Nanobody substitutions against a RelE/ParE family toxin

The target was the RelE/ParE family toxin of a Campylobacterales toxin-antitoxin system.

Target sequence: MWSIDFVNQKAVDEFLGIPKNIRSRLTHIFELLKIQGNQLGEPHTKSLQDGFFEIRAKSSEGIARSIYCYQKGKQILILISVVKKKDKLPKSIMQIAKYRLKEFENGNN

Starting nanobody, numbered sequentially rather than by an antibody scheme: QLQLVESGGGLVQAGGSMRLSCAASRNILLITVGWHRQAPGKQRELVAKIFLSYPSYADSVKGRFTISRDNTKNTVYLQMNSLKVEDTAVYYCAATDSRTDETYWGQGTQVTVSS

This is the structural model for those sequences.
């Protein structure tokens, strides 16, 4: 079974601030990831570039997206979560995710 | 349905330490668990909470209290050091499920700090 955590407090706050119905769907996919890890794929997760992955959860309140990566020791690390009504992921979100991962890897050892 | 049982309260001298435990009836991994307290005649206030590895504290207890969790026992702890008379209260464990925003409360445990 895989472990799941968030890269920093801001990532936690983003997730907990997602509207309840979307957050519930996103949480279900987190639980599938804990069980299946890197074997989980479409339609729940999508591979992006450079070892990043996307979770999409949709409801009447909008679309939530979480960007995550895999870490050593069967860890899933959630980097950022956003709610958009549009389908496309803004480039600034990937920039933030990359920055947070770099901070995590450089600063915490 | 989630049930919470607090333990560890009692009487302690000022400057002393005490650890509270909150045992949950099921897995708490994606659940925010926290401690609130209510002194006589005052409103219930958040003391500390934890989600996964991320604790948060009220200003009045920072540096003195530490919240932690043991997921293998479905238990959250509040280590209280350097206790003051003003920490005297009934302490309640609360758990909020991230999926539903439902909050479940324990029955509370009395902490009395004597001078």

All structures and binding effects were predicted by computer, not measured.

The first mutant carried Ser98Tyr in CDR3. The serine had rested against target Phe15, with a backbone hydrogen bond to target Arg23. With Ser98Tyr, the nanobody was predicted to bind more tightly, and this mutant became the template, the best design so far and the basis for further substitutions. The tyrosine lay across target Phe15, Leu16, Arg23 and Thr27, and its backbone bond moved to Thr27. Binder Arg99 also gained backbone bonds to target Ser24 and His28. Wider coverage of these helices probably helped in this background.

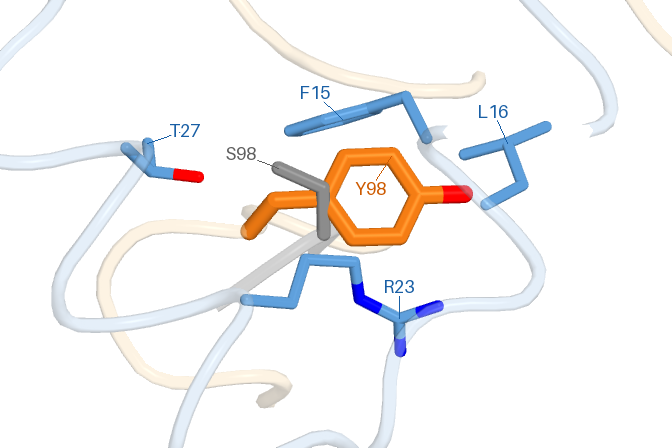
Ser98Tyr, with the old side chain in gray, the new one in orange, and target Phe15, Leu16, Arg23 and Thr27 in blue. Throughout, dashed lines are the polar contacts of just the one model drawn; the text goes by what most predictions agree on, which may be fewer bonds.

Tyr98His put a smaller, more polar ring on the helical patch that the tyrosine had covered. The predicted consequence was weakened binding, and Tyr98 stayed. Histidine reached only target Phe15 and Leu16, and binder Arg99 lost contact with target His28. A possible cause was that histidine held a polar ring against nonpolar side chains while giving up the contacts with target Arg23 and Thr27.

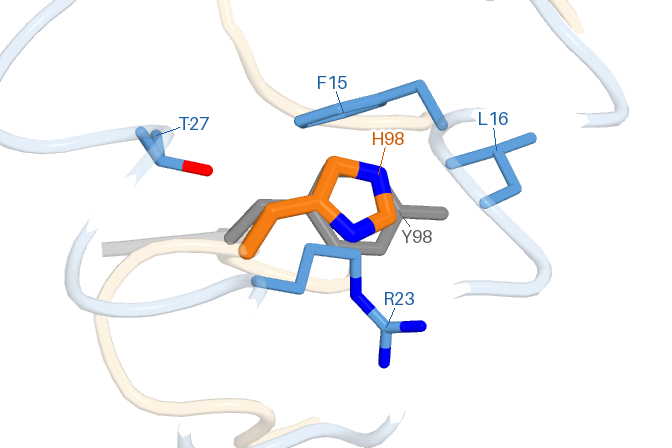
Tyr98His beside target Phe15, Leu16, Arg23 and Thr27.

Leu29Asp in CDR1 was paired with Tyr54His in CDR2. The leucine had touched target Ile4 and Lys34, while the tyrosine had lain along target Phe6, Asn8, Gln9 and Val12, bonding to the backbone of the first two. The modelled grip tightened, and both substitutions entered the template. Asp29 formed a salt bridge with target Lys34. His54 kept the bond to the Phe6 backbone and added one to target Asp5, and binder Arg99 gained a salt bridge with target Glu31. Better polar pairing was a likely reason, though neither substitution was tested alone.

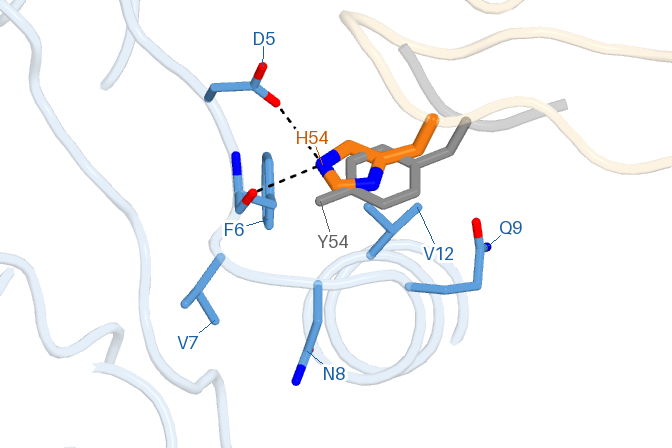
Tyr54His with target Asp5 through Gln9 and Val12.

Phe51Trp and His54Gln came together in CDR2. The phenylalanine had sat among target Phe6, Val12 and Phe15, and the histidine had bonded to target Asp5 and Phe6. The calculation suggested far poorer binding, and the template was kept. The mutant could not be placed reliably on the target, so its contacts were unknown. Tryptophan may have crowded the hydrophobic patch, or glutamine may have failed to replace the histidine's bonds.

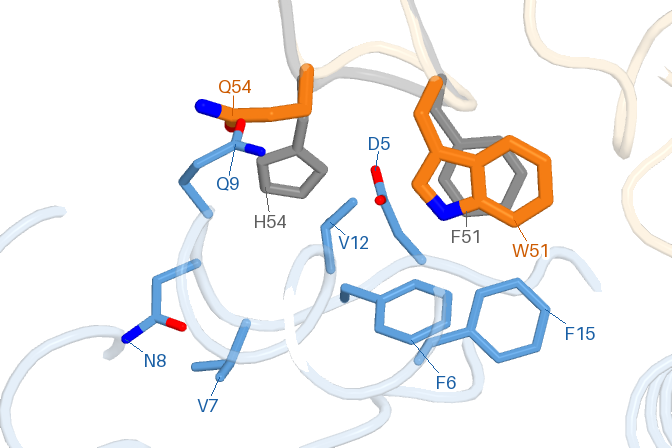
His54Gln and Phe51Trp laid onto the template's pose, near target Asp5, Phe6, Asn8, Val12 and Phe15.

The next mutant combined Asp29His, Phe51Thr and Arg99Phe. The aspartate had paired with target Lys34, the phenylalanine had covered the hydrophobic patch, and the arginine had run along target Thr27, His28 and Glu31. When these substitutions were made, predicted binding went down sharply, and none was retained. No dependable model of the complex emerged. Removing salt-bridging charges and a large nonpolar ring could each have contributed.

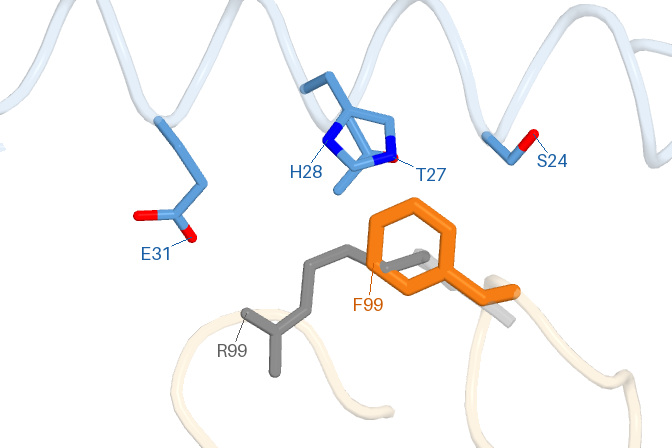
Arg99Phe near target Ser24, Thr27, His28 and Glu31.

Tyr98Glu brought a negative charge to where the ring had met target Phe15, Leu16, Arg23 and Thr27. Relative to the template, computed binding deteriorated, so the tyrosine remained. Glutamate formed a salt bridge with target Arg23 but also lay against Phe15 and Leu16, while binder Arg99 lost its bridge to target Glu31. The cost of holding a charge beside nonpolar side chains may have outweighed the new pairing.

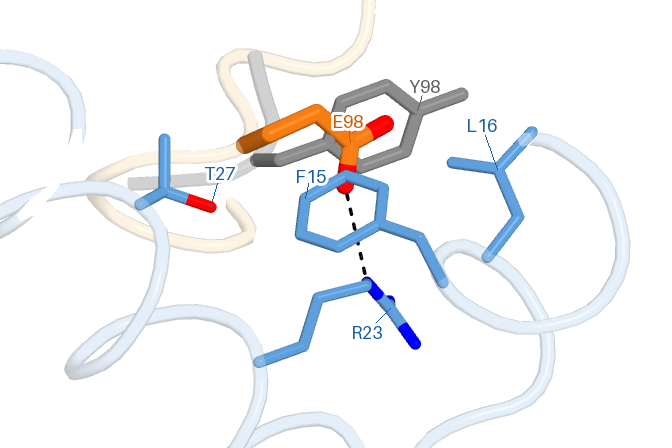
Tyr98Glu among target Phe15, Leu16, Arg23 and Thr27.

Phe51Leu exchanged the ring that touched target Phe6, Val12 and Phe15 for a branched aliphatic side chain. This mutant was predicted to bind about as well as the template, which kept Phe51. Leucine still met both target phenylalanines, although it fell short of Val12. The position therefore seemed to need no aromatic ring, provided enough nonpolar bulk remained.

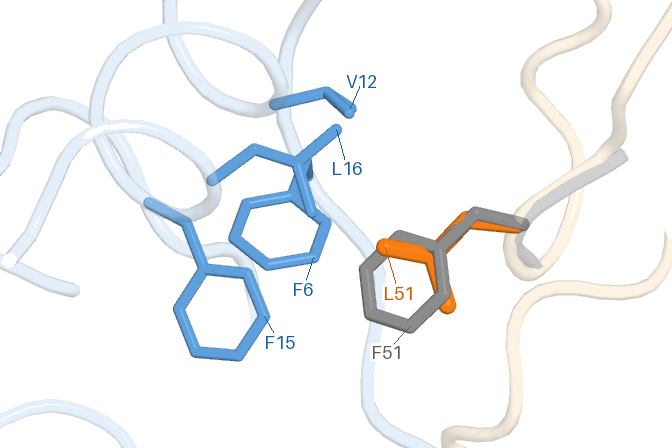
Phe51Leu with target Phe6, Val12, Phe15 and Leu16.

Leu52Phe and Pro55Tyr in CDR2 were joined by Tyr98Leu. Leu52 had rested on target Asp5 and Phe6, Pro55 had grazed target Gln9, and Tyr98 had spanned the helical patch. The computed result was greatly weakened binding, and the mutant was set aside. Phe52 shifted to target Ile4 and Phe6, Tyr55 still only brushed Gln9, and Leu98 missed target Phe15. Losing Phe15 or disturbing the fit along the target's strand may have mattered, but the effects could not be separated.

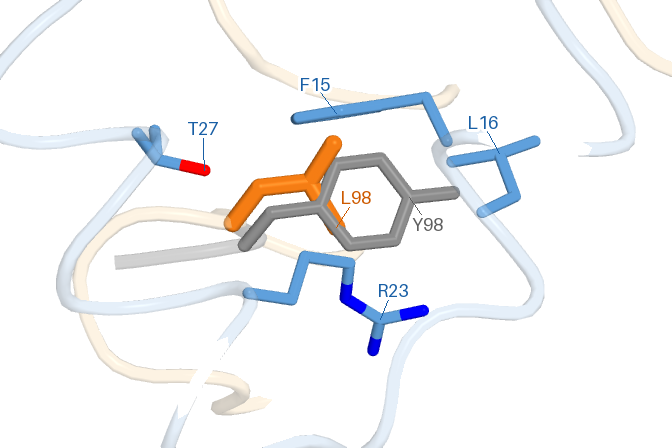
Tyr98Leu near target Phe15, Leu16, Arg23 and Thr27.

Another mutant carried Leu30Tyr in CDR1 with Arg99Lys and Asp101Pro in CDR3. Leu30 had touched target Ile4, Thr27, Phe30 and Glu31, while Arg99 and Asp101 had formed salt bridges with target Glu31 and Arg23, respectively. The predicted grip loosened greatly, and the template stood. Tyr30 made a hydrogen bond to target Glu31, but Lys99 merely skimmed target Lys20 and Pro101 made no lasting contact. Binder Tyr98 also left target Phe15 and Leu16. Much of CDR3 appeared to have disengaged, perhaps because proline removed a charge and constrained the loop.

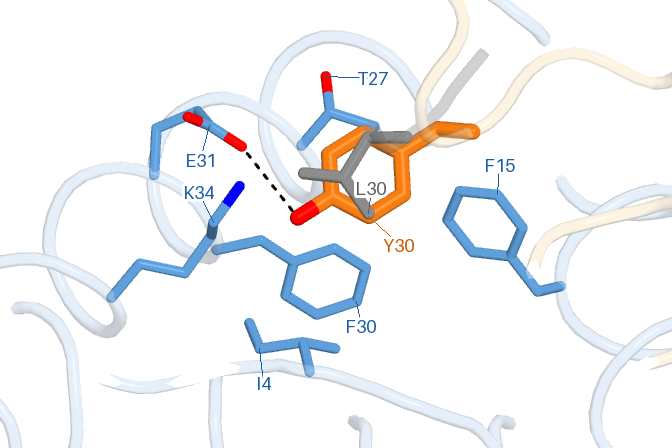
Leu30Tyr with target Ile4, Phe15, Thr27, Phe30, Glu31 and Lys34.

Arg99His replaced the side chain that lay along target Thr27 and His28 and paired with target Glu31. Modelling suggested essentially unchanged binding, and Arg99 was kept. Histidine touched the same residues, preserved the backbone bond to target Ser24, and made a hydrogen bond to Glu31 in place of the salt bridge. A full positive charge seemed dispensable here.

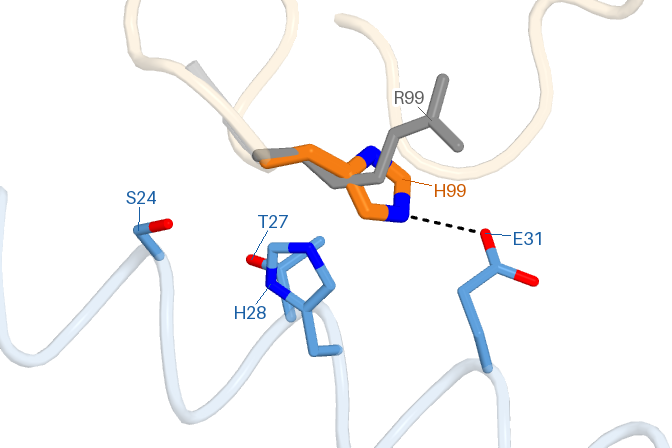
Arg99His beside target Ser24, Thr27, His28 and Glu31.

His54Lys and Tyr98Arg introduced long, positive side chains. The histidine had bonded to the target's strand while touching its Phe6, Asn8 and Val12, and the tyrosine had covered the helical patch. With both in place, predicted binding fell steeply, and neither was carried forward. Lys54 formed a salt bridge with target Asp5 and kept the backbone bond, but no longer nestled against Phe6 or Val12. Arg98 lost target Phe15 and Thr27. The new charge pair probably could not repay the lost nonpolar contact.

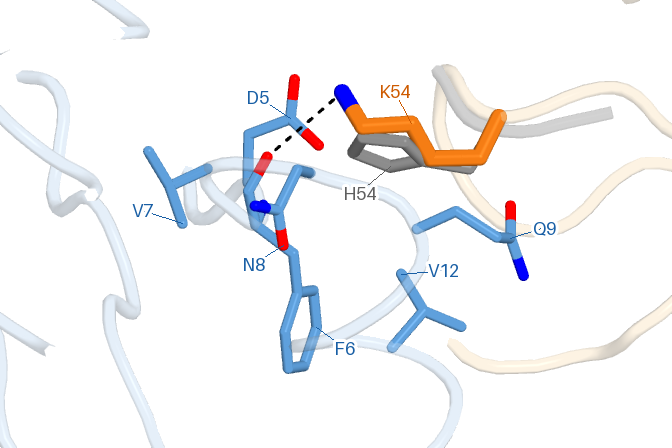
His54Lys near target Asp5, Phe6, Asn8 and Val12.

Tyr98Ser restored the starting residue in place of the ring on target Phe15, Leu16, Arg23 and Thr27. Relative to the template, predicted binding persisted about unchanged, and Tyr98 stayed. Serine again touched target Phe15 and bonded through its backbone to target Arg23. The tyrosine's earlier advantage was thus not evident once Asp29 and His54 were present, a difference the contacts did not explain.

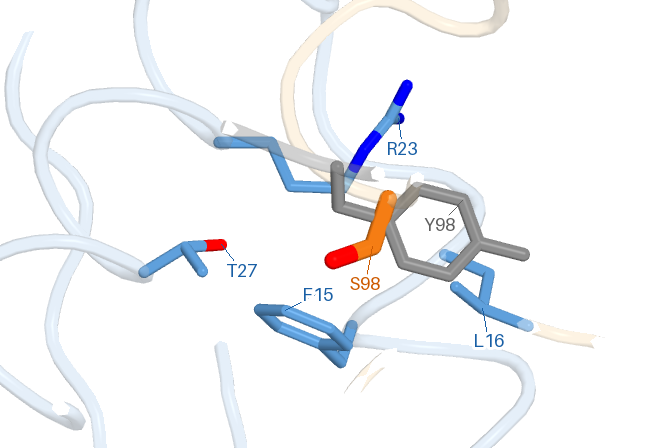
Tyr98Ser with target Phe15, Leu16, Arg23 and Thr27.

His54Leu, Arg99Thr and Asp101Lys were made together. His54 had hydrogen-bonded to target Asp5 and the Phe6 backbone, Arg99 had paired with target Glu31, and Asp101 had lain against target Lys20 while bridging to Arg23. This mutant was predicted to bind far more loosely, and the template was retained. Its position on the target was too uncertain for contacts to be read. A leucine side chain cannot form hydrogen bonds, and Lys101 may have been repelled by target Lys20 and Arg23, but the share of each substitution was unknown.

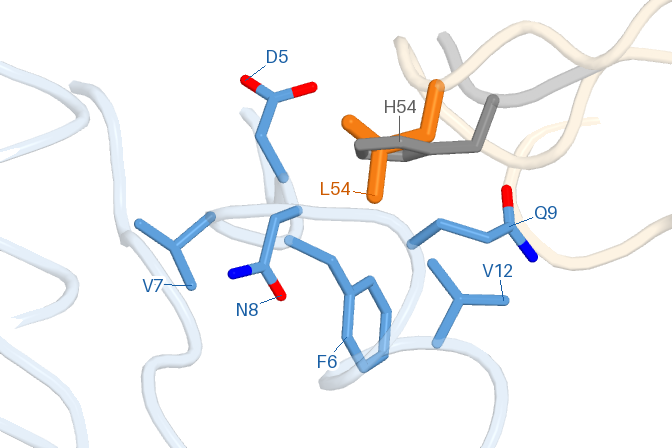
His54Leu near target Asp5, Phe6, Asn8 and Val12.

Ser56Val in CDR2 was combined with Tyr98Ala and Arg99Ala. Ser56 had made no consistent contact, whereas Tyr98 and Arg99 had together covered the target's helices from Phe15 to Glu31. The predicted consequence was strengthened binding, and this mutant became the template. Val56 just grazed target Gln9, Ala98 touched target Phe15 with a backbone bond to Arg23, and Ala99 sat against target Ser24 and Thr27. Binder Asp29 came close to the like-charged target Glu31. These contacts did not account for the gain. Small side chains may have let CDR3 settle more easily, but no single substitution could be credited.

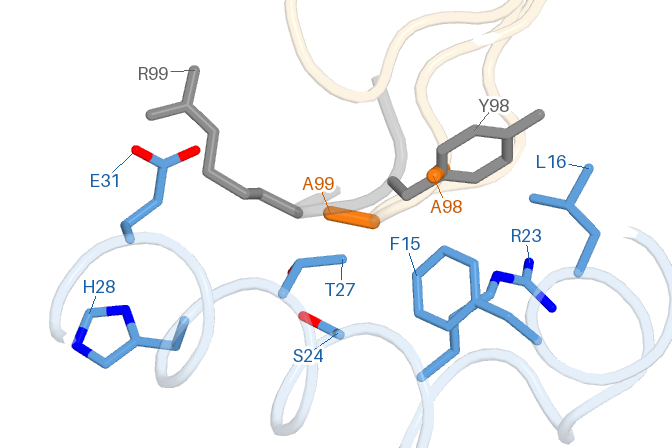
Tyr98Ala and Arg99Ala with target Phe15, Leu16, Arg23, Ser24, Thr27, His28 and Glu31.

Leu52Met placed an unbranched side chain where the leucine had rested on target Asp5 and Phe6. The modelled grip neither tightened nor loosened appreciably, and Leu52 remained. Methionine kept both contacts and also reached target Ile4. The two nonpolar residues, being similar in size, probably fitted the strand about equally well.

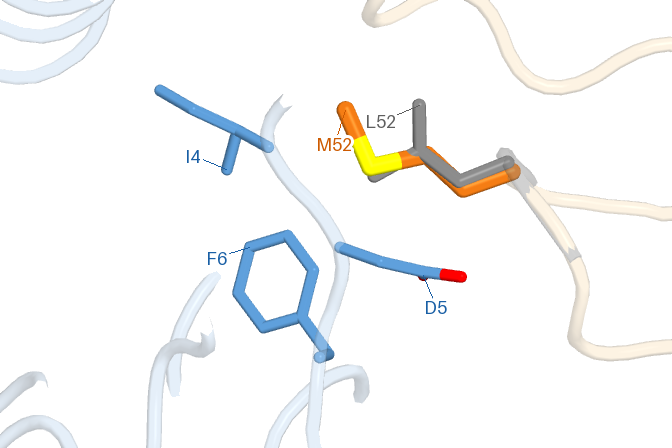
Leu52Met beside target Ile4, Asp5 and Phe6.

Leu30Ser, His54Thr and Ala98Trp altered one residue in each CDR. Leu30 had touched target Thr27 and Phe30, His54 had bonded to target Asp5 and Phe6, and Ala98 had met target Phe15 and Arg23. The calculation suggested much poorer binding, and none of the substitutions was adopted. No trustworthy arrangement of the two proteins was found. Serine and threonine may have been too short to maintain the old contacts, and tryptophan may have been too large for its site.

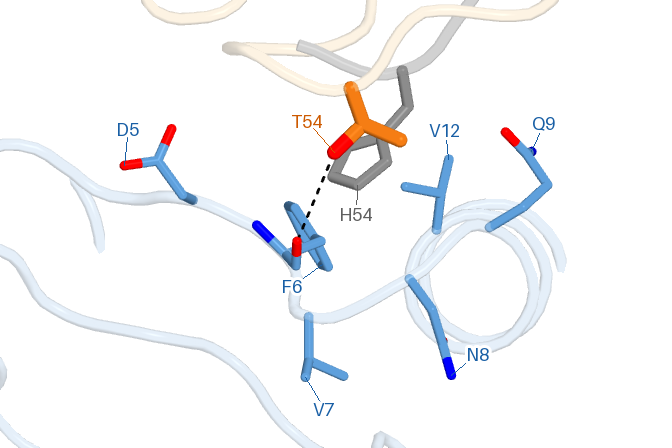
His54Thr near target Asp5, Phe6, Asn8 and Val12.

Ala99Arg returned the starting residue to where the alanine had sat against target Ser24 and Thr27. With this substitution, predicted binding stayed roughly level, and Ala99 was kept. Arginine touched only Thr27 and did not regain its salt bridge with target Glu31. This suggested that the gain in the Ser56Val, Tyr98Ala and Arg99Ala mutant had not depended on shortening residue 99.

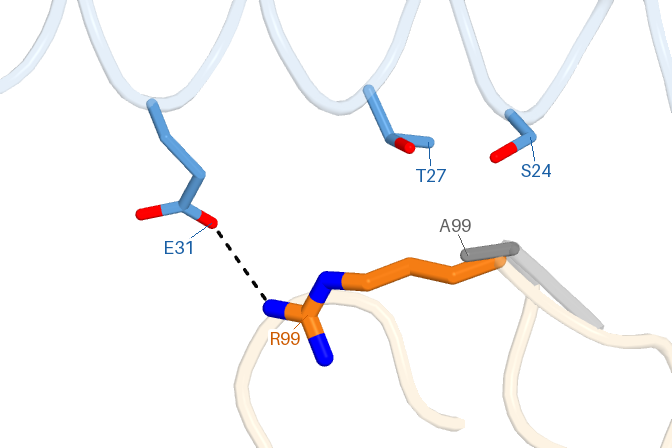
Ala99Arg with target Ser24, Thr27 and Glu31.

Ile28Val trimmed a CDR1 residue that had made no sustained contact with the target. Relative to the template, computed binding was essentially unchanged, and Ile28 stayed. Valine likewise stood clear of the interface, which probably explained the lack of effect.

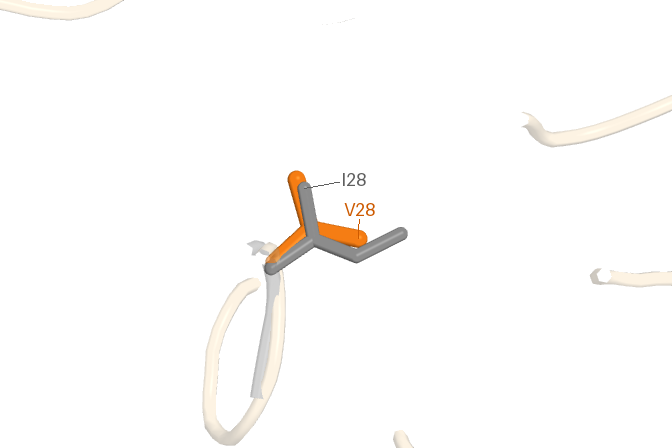
Ile28Val, with no target residue near enough to be drawn.

The best design overall was the template carrying Leu29Asp, Tyr54His, Ser56Val, Ser98Ala and Arg99Ala relative to the start. It was predicted to bind far better than the starting nanobody, and its interface was modelled with confidence.

Final sequence: QLQLVESGGGLVQAGGSMRLSCAASRNIDLITVGWHRQAPGKQRELVAKIFLSHPVYADSVKGRFTISRDNTKNTVYLQMNSLKVEDTAVYYCAATDAATDETYWGQGTQVTVSS

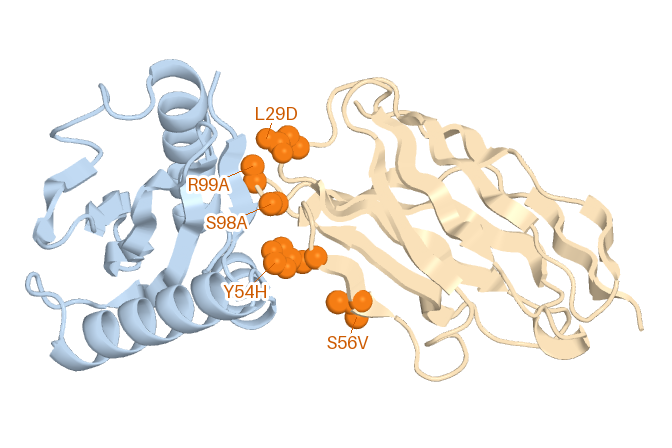
The whole final complex, with the target in pale blue, the binder in pale orange, and the side chains that differ from the start as orange spheres.

The predictions favored a nonpolar core with polar pairings around it. In the core, binder Phe51 covered target Phe6, Val12, Phe15 and Leu16, flanked by binder Leu30 on target Thr27 and Phe30 and by binder Leu52 on the target's strand. Leucine served about as well at position 51, as did methionine at 52. Around these, binder Ser53 and His54 bonded to target Asp5, with the histidine also holding the Phe6 backbone, while binder Asp29 and Asp101 paired with target Lys34 and Arg23, respectively. Position 98 suited alanine, serine or tyrosine, each of which reached both target Phe15 and Arg23, and position 99 accepted alanine, arginine or histidine.

The clearest choices to avoid were histidine and glutamate at position 98, each of which lowered predicted binding on its own. The predictions also disfavored mutants that put tryptophan or threonine at 51, put phenylalanine at 52, put leucine, arginine or tryptophan at 98, or replaced Leu30, His54 or Asp101. Those substitutions always came with others, so their individual costs remained uncertain.